# Fitting a helical minibinder to a bacterial DUF6892 protein

The starting design is a 92-residue minibinder that lays two arginine-rich helices against a bacterial DUF6892 domain-containing protein.

Target: MDKPTQFQDFNFKLAVIQVLMYEQELLQPAFSLRAFAKTYQGRRIDIEKDGYDIIPEVRDYFLALEIPAALLTQVEEIYQDGGDDIYHHLYPFWDGEDETFTITSTADLALLPNLRKMTLFYDDREEMIAQFQAQGIETDYC

Starting binder: MTTAERRRRRRANRELNRRRRGAYRPLARSGGYDLLSPEQREALEAARDRVDAFRRDPSVPPPRFDEEQLRAWLAGDPALARAYEEGRRAER

Folding the sequences together gives this model.
Amino acid sequence: MDKPTQFQDFNFKLAVIQVLMYEQELLQPAFSLRAFAKTYQGRRIDIEKDGYDIIPEVRDYFLALEIPAALLTQVEEIYQDGGDDIYHHLYPFWDGEDETFTITSTADLALLPNLRKMTLFYDDREEMIAQFQAQGIETDYC
Amino acid sequence: MTTAERRRRRRANRELNRRRRGAYRPLARSGGYDLLSPEQREALEAARDRVDAFRRDPSVPPPRFDEEQLRAWLAGDPALARAYEEGRRAER
């Protein structure tokens, strides 16, 4: 029995979902904040007021999202960009100027057997490139 | 759409978000969004929809950020202007 894939770094999980759901369109259905907010029963999600921070209900959705292990083999390159779809759905007015979505662990590489290249958001200590490169991943900052 | 074109358009979207955040976040911080008229709220939603359309459709040019819209609203509404100023002070 396959167990759900478990990411240790949520921001790594988000970068993978961006590839699978929005770029490759393999992880379906694609999440839409507009559709989610229209049908969400718990509270009124007001994108125009709430979009200046991570929307907690959307964060919960992606935390709980299960990614089939077979799809993870399809991820060969990750290129983080502040304008990527996934960050818009979580944090509509995020400006890309802080470390909110920065990946800080290499542990989840174990889940991605075919990943060969990453372009990453900047980390203040500039340690992540060397750590990913030590694991054989071609890595740069975006 | 090519990968390079997609990345250029994503960068343009990020810049639009940065401008929207810089201009309007003070209202969110002060509760000033509750002072906007239905028409003003619809204008902000429409602006967001145009950015979304740009992101998904290669034929849609990047929308312009309207620098004058908020200024016009503040000039015409002292209560809104006060909420905005309170929000700006709170951002320090």

Helix 1 runs past the target's Gly82–Asp85 and Tyr91–Asp95 loops to its Tyr52. A connecting loop meets the target's Glu48 and Lys49, and helix 2 forms salt bridges with target residues including Arg34, Asp46 and Glu48.

All structures and outcomes here are model predictions, not experimental results. Each variant alters the binder and is compared with the baseline, the best design so far.

## The glycine loop and the helix connector

What do Arg10→Lys, Asn13→Phe and Asp52→Glu do together?

Result: Predicted affinity rises, and all three enter the baseline. Asn13 only grazed the target's Gly83, whereas Phe13 packs against both Gly83 and His88, plausibly because glycine leaves room for a ring. Lys10 keeps salt bridges to the target's Glu23 and Asp84 but loses Asp85. Glu52 gives up a hydrogen bond to the target's His88 and, in this model, the bridge to Arg34. No single change can claim the gain.

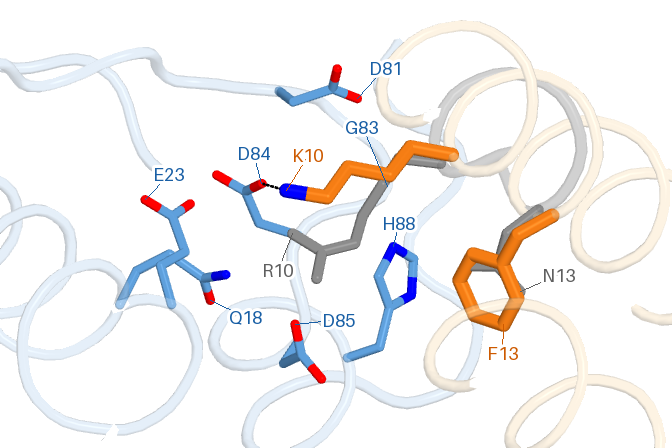
Arg10→Lys and Asn13→Phe near the target's Gly83, Asp84 and His88, with old side chains gray, new ones orange and target residues blue. Each close-up shows one of several predicted models, with close polar atoms joined by dashes; the text follows the consensus of the predictions, so the two can differ.

How does Tyr33→Met fare in the connecting loop?

Result: The modelled interface improves, and Met33 is carried forward. It packs on the target's Glu48 and Lys49 as tyrosine did. The hydrogen bond to the target's Tyr52 goes, but binder Arg20 now makes one, and Tyr24 packs on that ring. A flexible side chain may let these neighbours settle better.

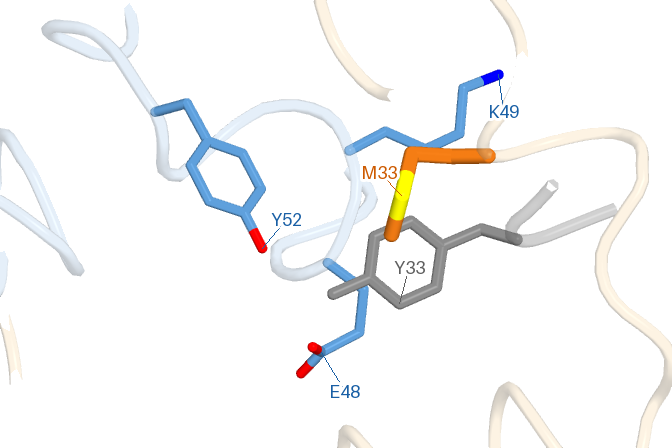
Tyr33→Met beside the target's Glu48, Lys49 and Tyr52.

## Acidic edges

What happens with Arg18→Tyr in helix 1?

Result: Predicted binding is essentially unchanged, so Arg18 stays. Tyrosine trades a salt bridge with the target's Glu97 for packing across Asp95 and Glu97, while binder Arg21 gains a bridge to the target's Asp98. These exchanges may cancel out.

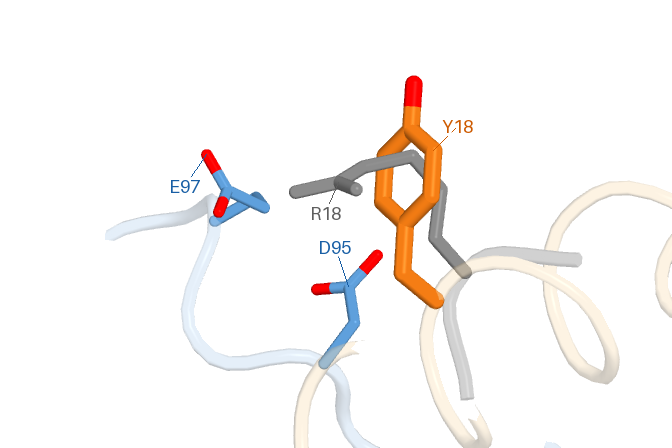
Arg18→Tyr with the target's Asp95 and Glu97.

What about Ala4→Glu, Glu42→Ala and Arg55→Leu?

Result: The trio is predicted to strengthen binding and joins the baseline. Positions 4 and 42 have no lasting target contact before or after, and Leu55 abandons arginine's salt bridge to the target's Asp85. The contacts do not explain the gain.

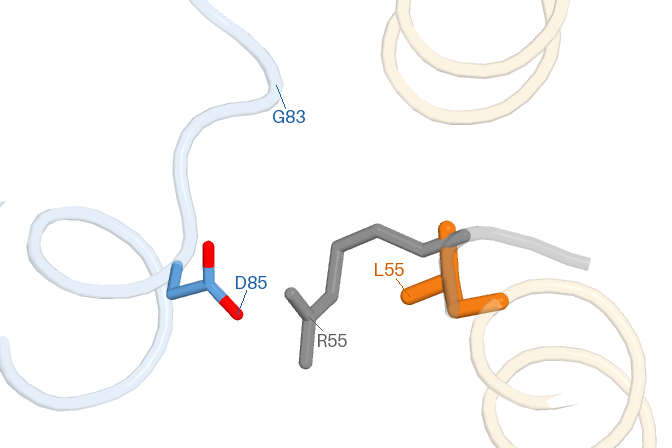
Arg55→Leu near the target's Gly83 and Asp85.

## Around the target's Phe93

How does the binder respond to Arg14→Lys, Arg21→Phe and Met33→Glu?

Result: Predicted affinity falls sharply, and the baseline stands. The variant cannot be placed reliably, so only the old contacts offer clues. Arg14 lay against the target's Gly82 and Gly96. Arg21 hydrogen-bonded to the target's Tyr91 and paired with Asp95, neither of which a phenylalanine side chain can do. Glu33 might also be repelled by the target's Glu48.

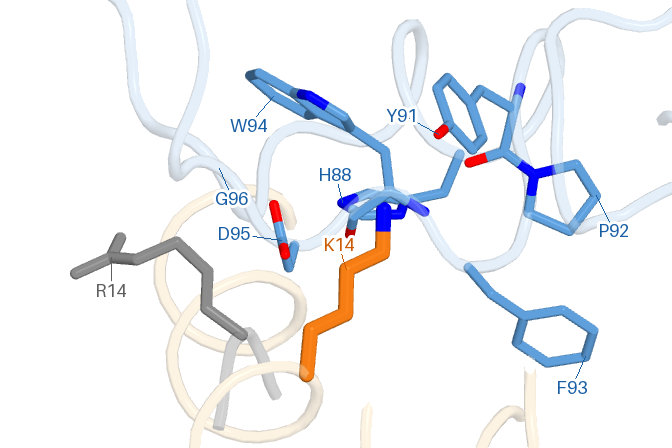
Arg14→Lys by the target's Trp94, Asp95 and Gly96, with the variant laid onto the earlier pose.

What follows from Phe13→Ala, Arg21→Ala and Arg48→Asp?

Result: The modelled interface deteriorates badly, and none is kept. Ala13 no longer reaches the target, and Ala21 only brushes it. Asp48 replaces a salt bridge to the target's Glu48 with a like-charge encounter. Lost packing and repulsion could both contribute.

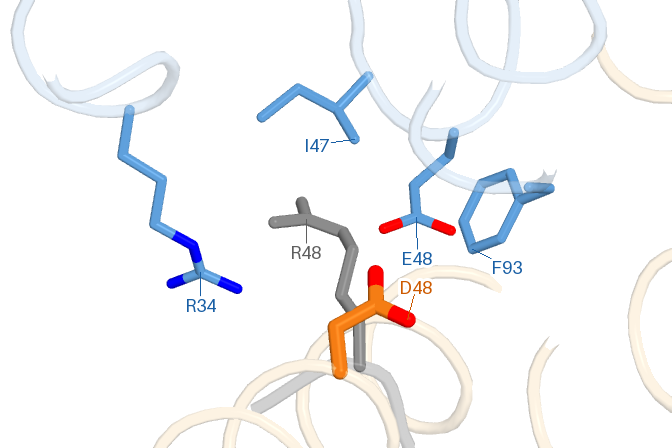
Arg48→Asp among the target's Arg34, Ile47, Glu48 and Phe93.

What is the effect of Lys10→Arg, Asn17→Phe and Arg20→Leu?

Result: Predicted binding is greatly reduced, and the set is dropped. Phe17 packs on the target's His88 and Phe93 but lacks asparagine's hydrogen bonds to His88 and the backbone of Pro92 and Trp94. Leu20 loses the bridge to the target's Glu48 and the hydrogen bond to Tyr52. These losses seem to outweigh Arg10's added bridges to the target's Glu23 and Asp85.

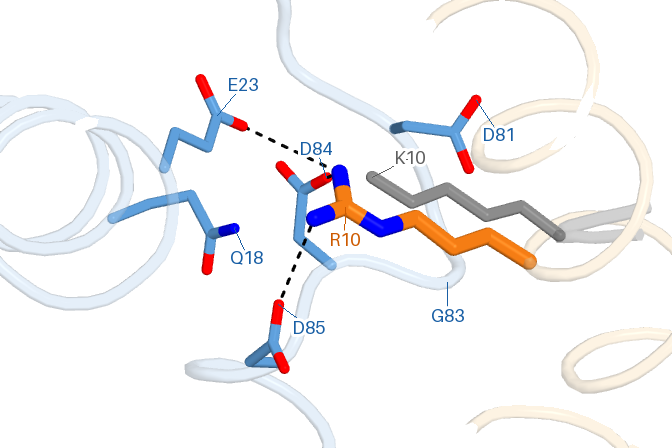
Lys10→Arg with the target's Glu23, Asp84 and Asp85.

## The target's Glu48–Tyr52 stretch

How do Tyr24→Met, Asp34→Ile and Leu44→Lys fare?

Result: Predicted affinity decreases steeply, so the baseline remains. No dependable complex emerges. Tyr24 had packed on the target's Tyr52, and Asp34 had paired with Lys49, a bridge isoleucine cannot form. Leu44 scarcely met the target, so its replacement might instead disturb the binder's own packing.

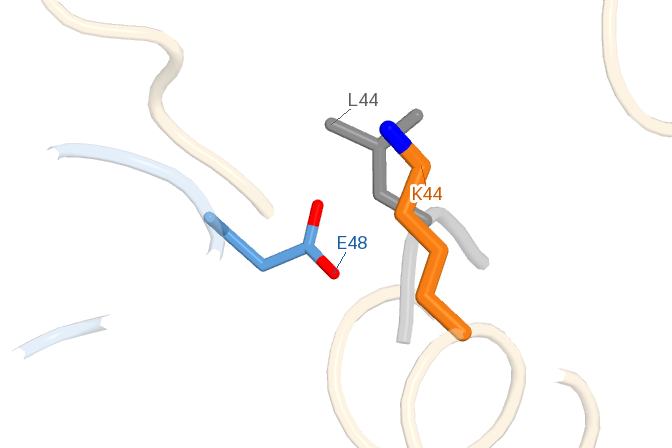
Leu44→Lys near the target's Glu48.

What does Ala28→Ile do at the far end of helix 1?

Result: It is predicted to weaken binding and is not adopted. Isoleucine still packs on the target's Tyr52, but binder Tyr24 and Arg25 lose touch with that ring. Branching close to the backbone may fit awkwardly in this helix.

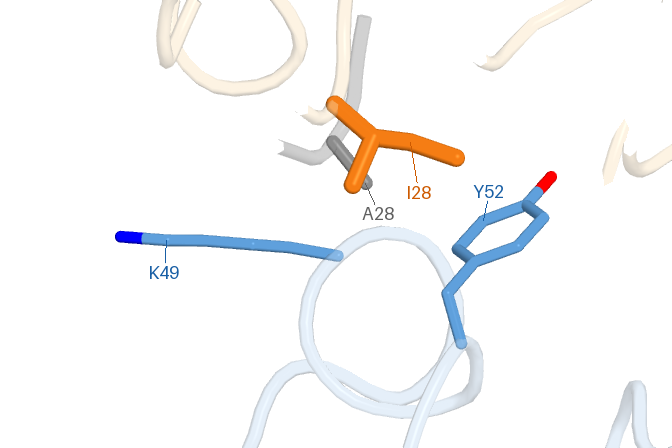
Ala28→Ile beside the target's Lys49 and Tyr52.

And Ala28→Leu with Met33→Gln and Glu45→Ser?

Result: Predicted affinity falls a long way, and all three are discarded. Leu28 keeps contact with the target's Tyr52. The more polar Gln33 holds the target's Lys49 but loses Glu48, while Ser45 swaps packing on Glu48 for a hydrogen bond to Arg34. Thinner cover over the target's Glu48 is one possible cause.

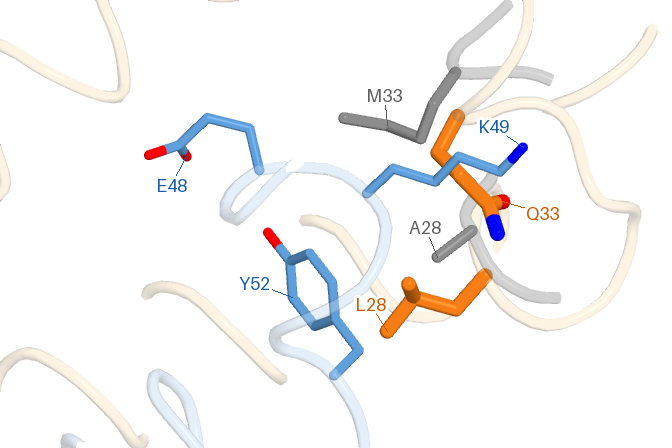
Met33→Gln and Ala28→Leu around the target's Glu48, Lys49 and Tyr52.

## Where the helices flank the site

What comes of Phe13→Asn, Asn17→Phe and Arg48→Tyr?

Result: Together they are predicted to weaken binding severely, and the baseline holds. Asn13 only skims the target's Gly83 and His88, and Phe17 again forfeits asparagine's hydrogen bonds. Tyr48 packs on the target's Arg34 and Ile47 but loses the Glu48 salt bridge. Removing the like charge near Arg34 apparently does not make up for all this.

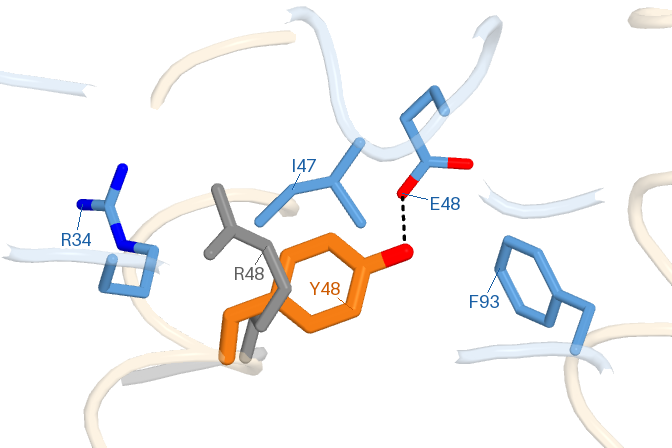
Arg48→Tyr among the target's Arg34, Ile47, Glu48 and Phe93, with the old binder laid onto the new pose.

Does Leu44→Ile make a difference?

Result: Predicted binding is reduced, so Leu44 stays. Isoleucine packs more closely on the target's Glu48, yet binder Arg20 and Arg21 lose their hydrogen bonds to the target's Tyr52 and Tyr91. A different shape in helix 2 may shift how helix 1 sits.

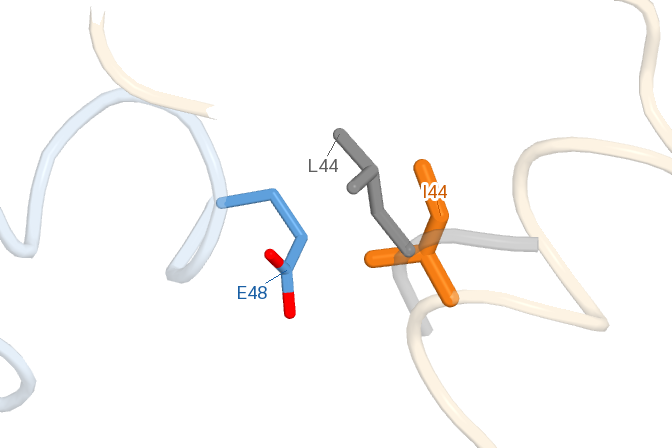
Leu44→Ile next to the target's Glu48.

How does Ala28→Tyr compare?

Result: Predicted affinity is about level, and Ala28 is retained. Tyrosine packs on the target's Tyr52 and reaches Asp53, though binder Arg25 loses its Tyr52 contact. Bulk alone therefore seems an unlikely explanation for isoleucine's result here.

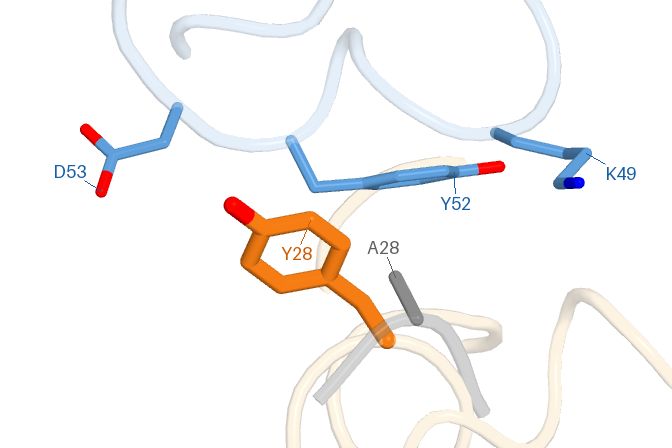
Ala28→Tyr with the target's Lys49, Tyr52 and Asp53.

What if Asn17→Glu, Arg20→Tyr and Ala28→Leu are combined?

Result: Predicted affinity decreases drastically, and the baseline is kept. The binder's placement becomes uncertain. Glutamate cannot donate hydrogen bonds as Asn17's amide can, and tyrosine cannot replace Arg20's salt bridge to the target's Glu48. Both are plausible causes, though Leu28 may contribute.

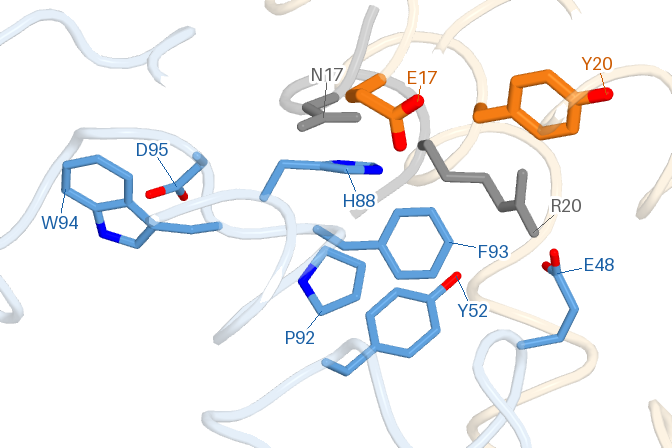
Asn17→Glu and Arg20→Tyr near the target's Glu48, Tyr52, His88 and Phe93.

## Charged partners along the helices

What do Tyr24→Glu, Leu44→Tyr and Asp49→Asn bring?

Result: Predicted binding is much reduced, and none carries forward. Without a trustworthy pose, the new contacts are unknown. The changes remove an aromatic partner of the target's Tyr52, add bulk near Glu48, and neutralize a partner of Arg34. Any of these could matter.

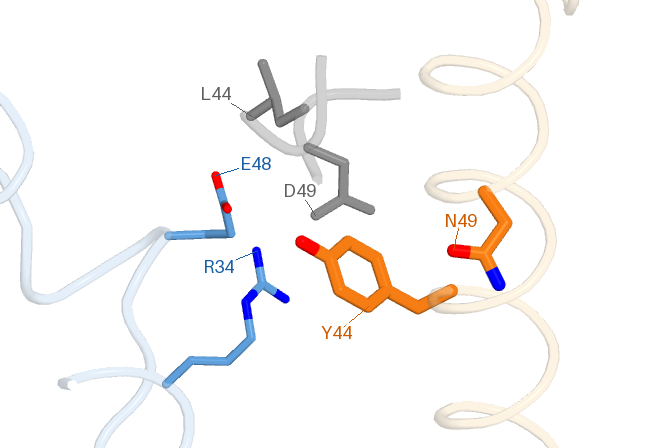
Leu44→Tyr and Asp49→Asn near the target's Arg34 and Glu48, with the variant laid onto the earlier pose.

What happens with Arg41→Trp?

Result: The modelled interface deteriorates, so Arg41 remains. Tryptophan packs on the target's Asp46, Glu48 and Lys49 but loses the Asp46 salt bridge. Charge pairing appears to suit this spot better than a broad ring.

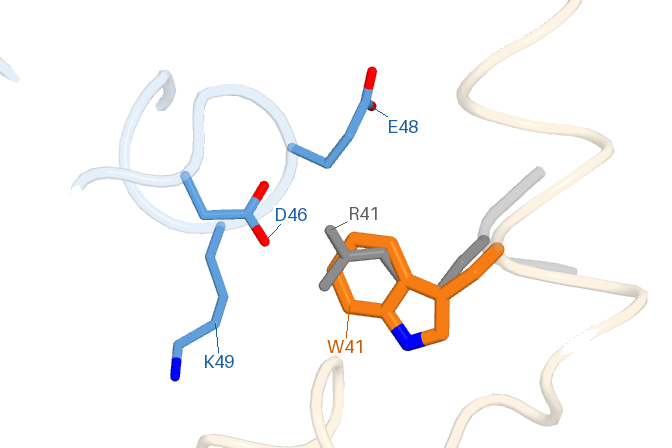
Arg41→Trp against the target's Asp46, Glu48 and Lys49.

What does Arg20→Val do on its own?

Result: Predicted affinity falls, and Arg20 is kept. Valine still packs on the target's Phe93 but cannot form the Glu48 salt bridge or the Tyr52 hydrogen bond. This suggests that arginine's length and charged tip both matter.

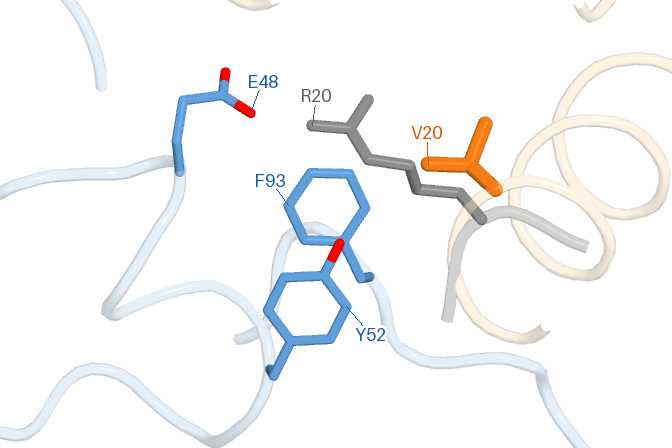
Arg20→Val with the target's Glu48, Tyr52 and Phe93.

## What this target wants

The best design carries Ala4→Glu, Arg10→Lys, Asn13→Phe, Tyr33→Met, Glu42→Ala, Asp52→Glu and Arg55→Leu. Its interface is modelled with confidence, and its predicted binding is far better than the starting design's.

Final binder: MTTEERRRRKRAFRELNRRRRGAYRPLARSGGMDLLSPEQRAALEAARDRVEAFLRDPSVPPPRFDEEQLRAWLAGDPALARAYEEGRRAER

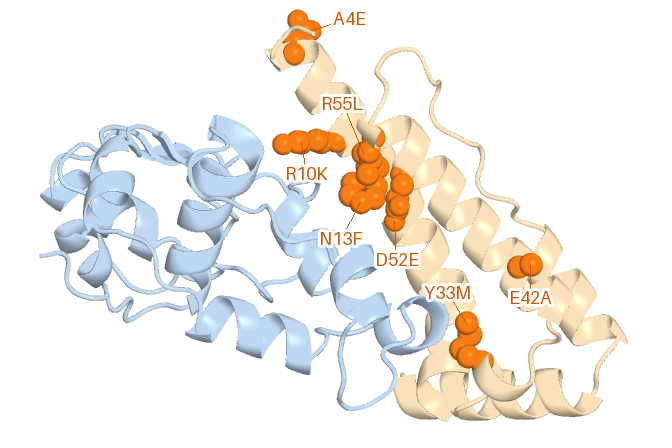
The final complex, with the target pale blue, the binder pale orange and side chains that differ from the start as orange spheres.

The predictions favor long, positive side chains facing the target's acids. Single changes support binder Arg20, which reaches the target's Glu48, Tyr52 and Phe93, and binder Arg41, which pairs with the target's Asp46. Flexible, nonpolar Met33 is likewise preferred to tyrosine over the target's Glu48 and Lys49.

Evidence from grouped changes is less certain. It favors a ring at binder position 13 against the target's Gly83 and His88, an amide at 17 for the target's Pro92–Trp94 backbone, and arginines at 21 and 48 for the target's Asp95 and Glu48. It also supports keeping Tyr24 on the target's Tyr52, and Asp34 and Asp49 opposite the target's Lys49 and Arg34.

Binder positions 18 and 28 accept tyrosine without predicted gain. The predictions argue against isoleucine at 28 or 44, acids facing the target's Glu48, and trading the polar contacts at 17, 20, 21 or 41 for nonpolar packing.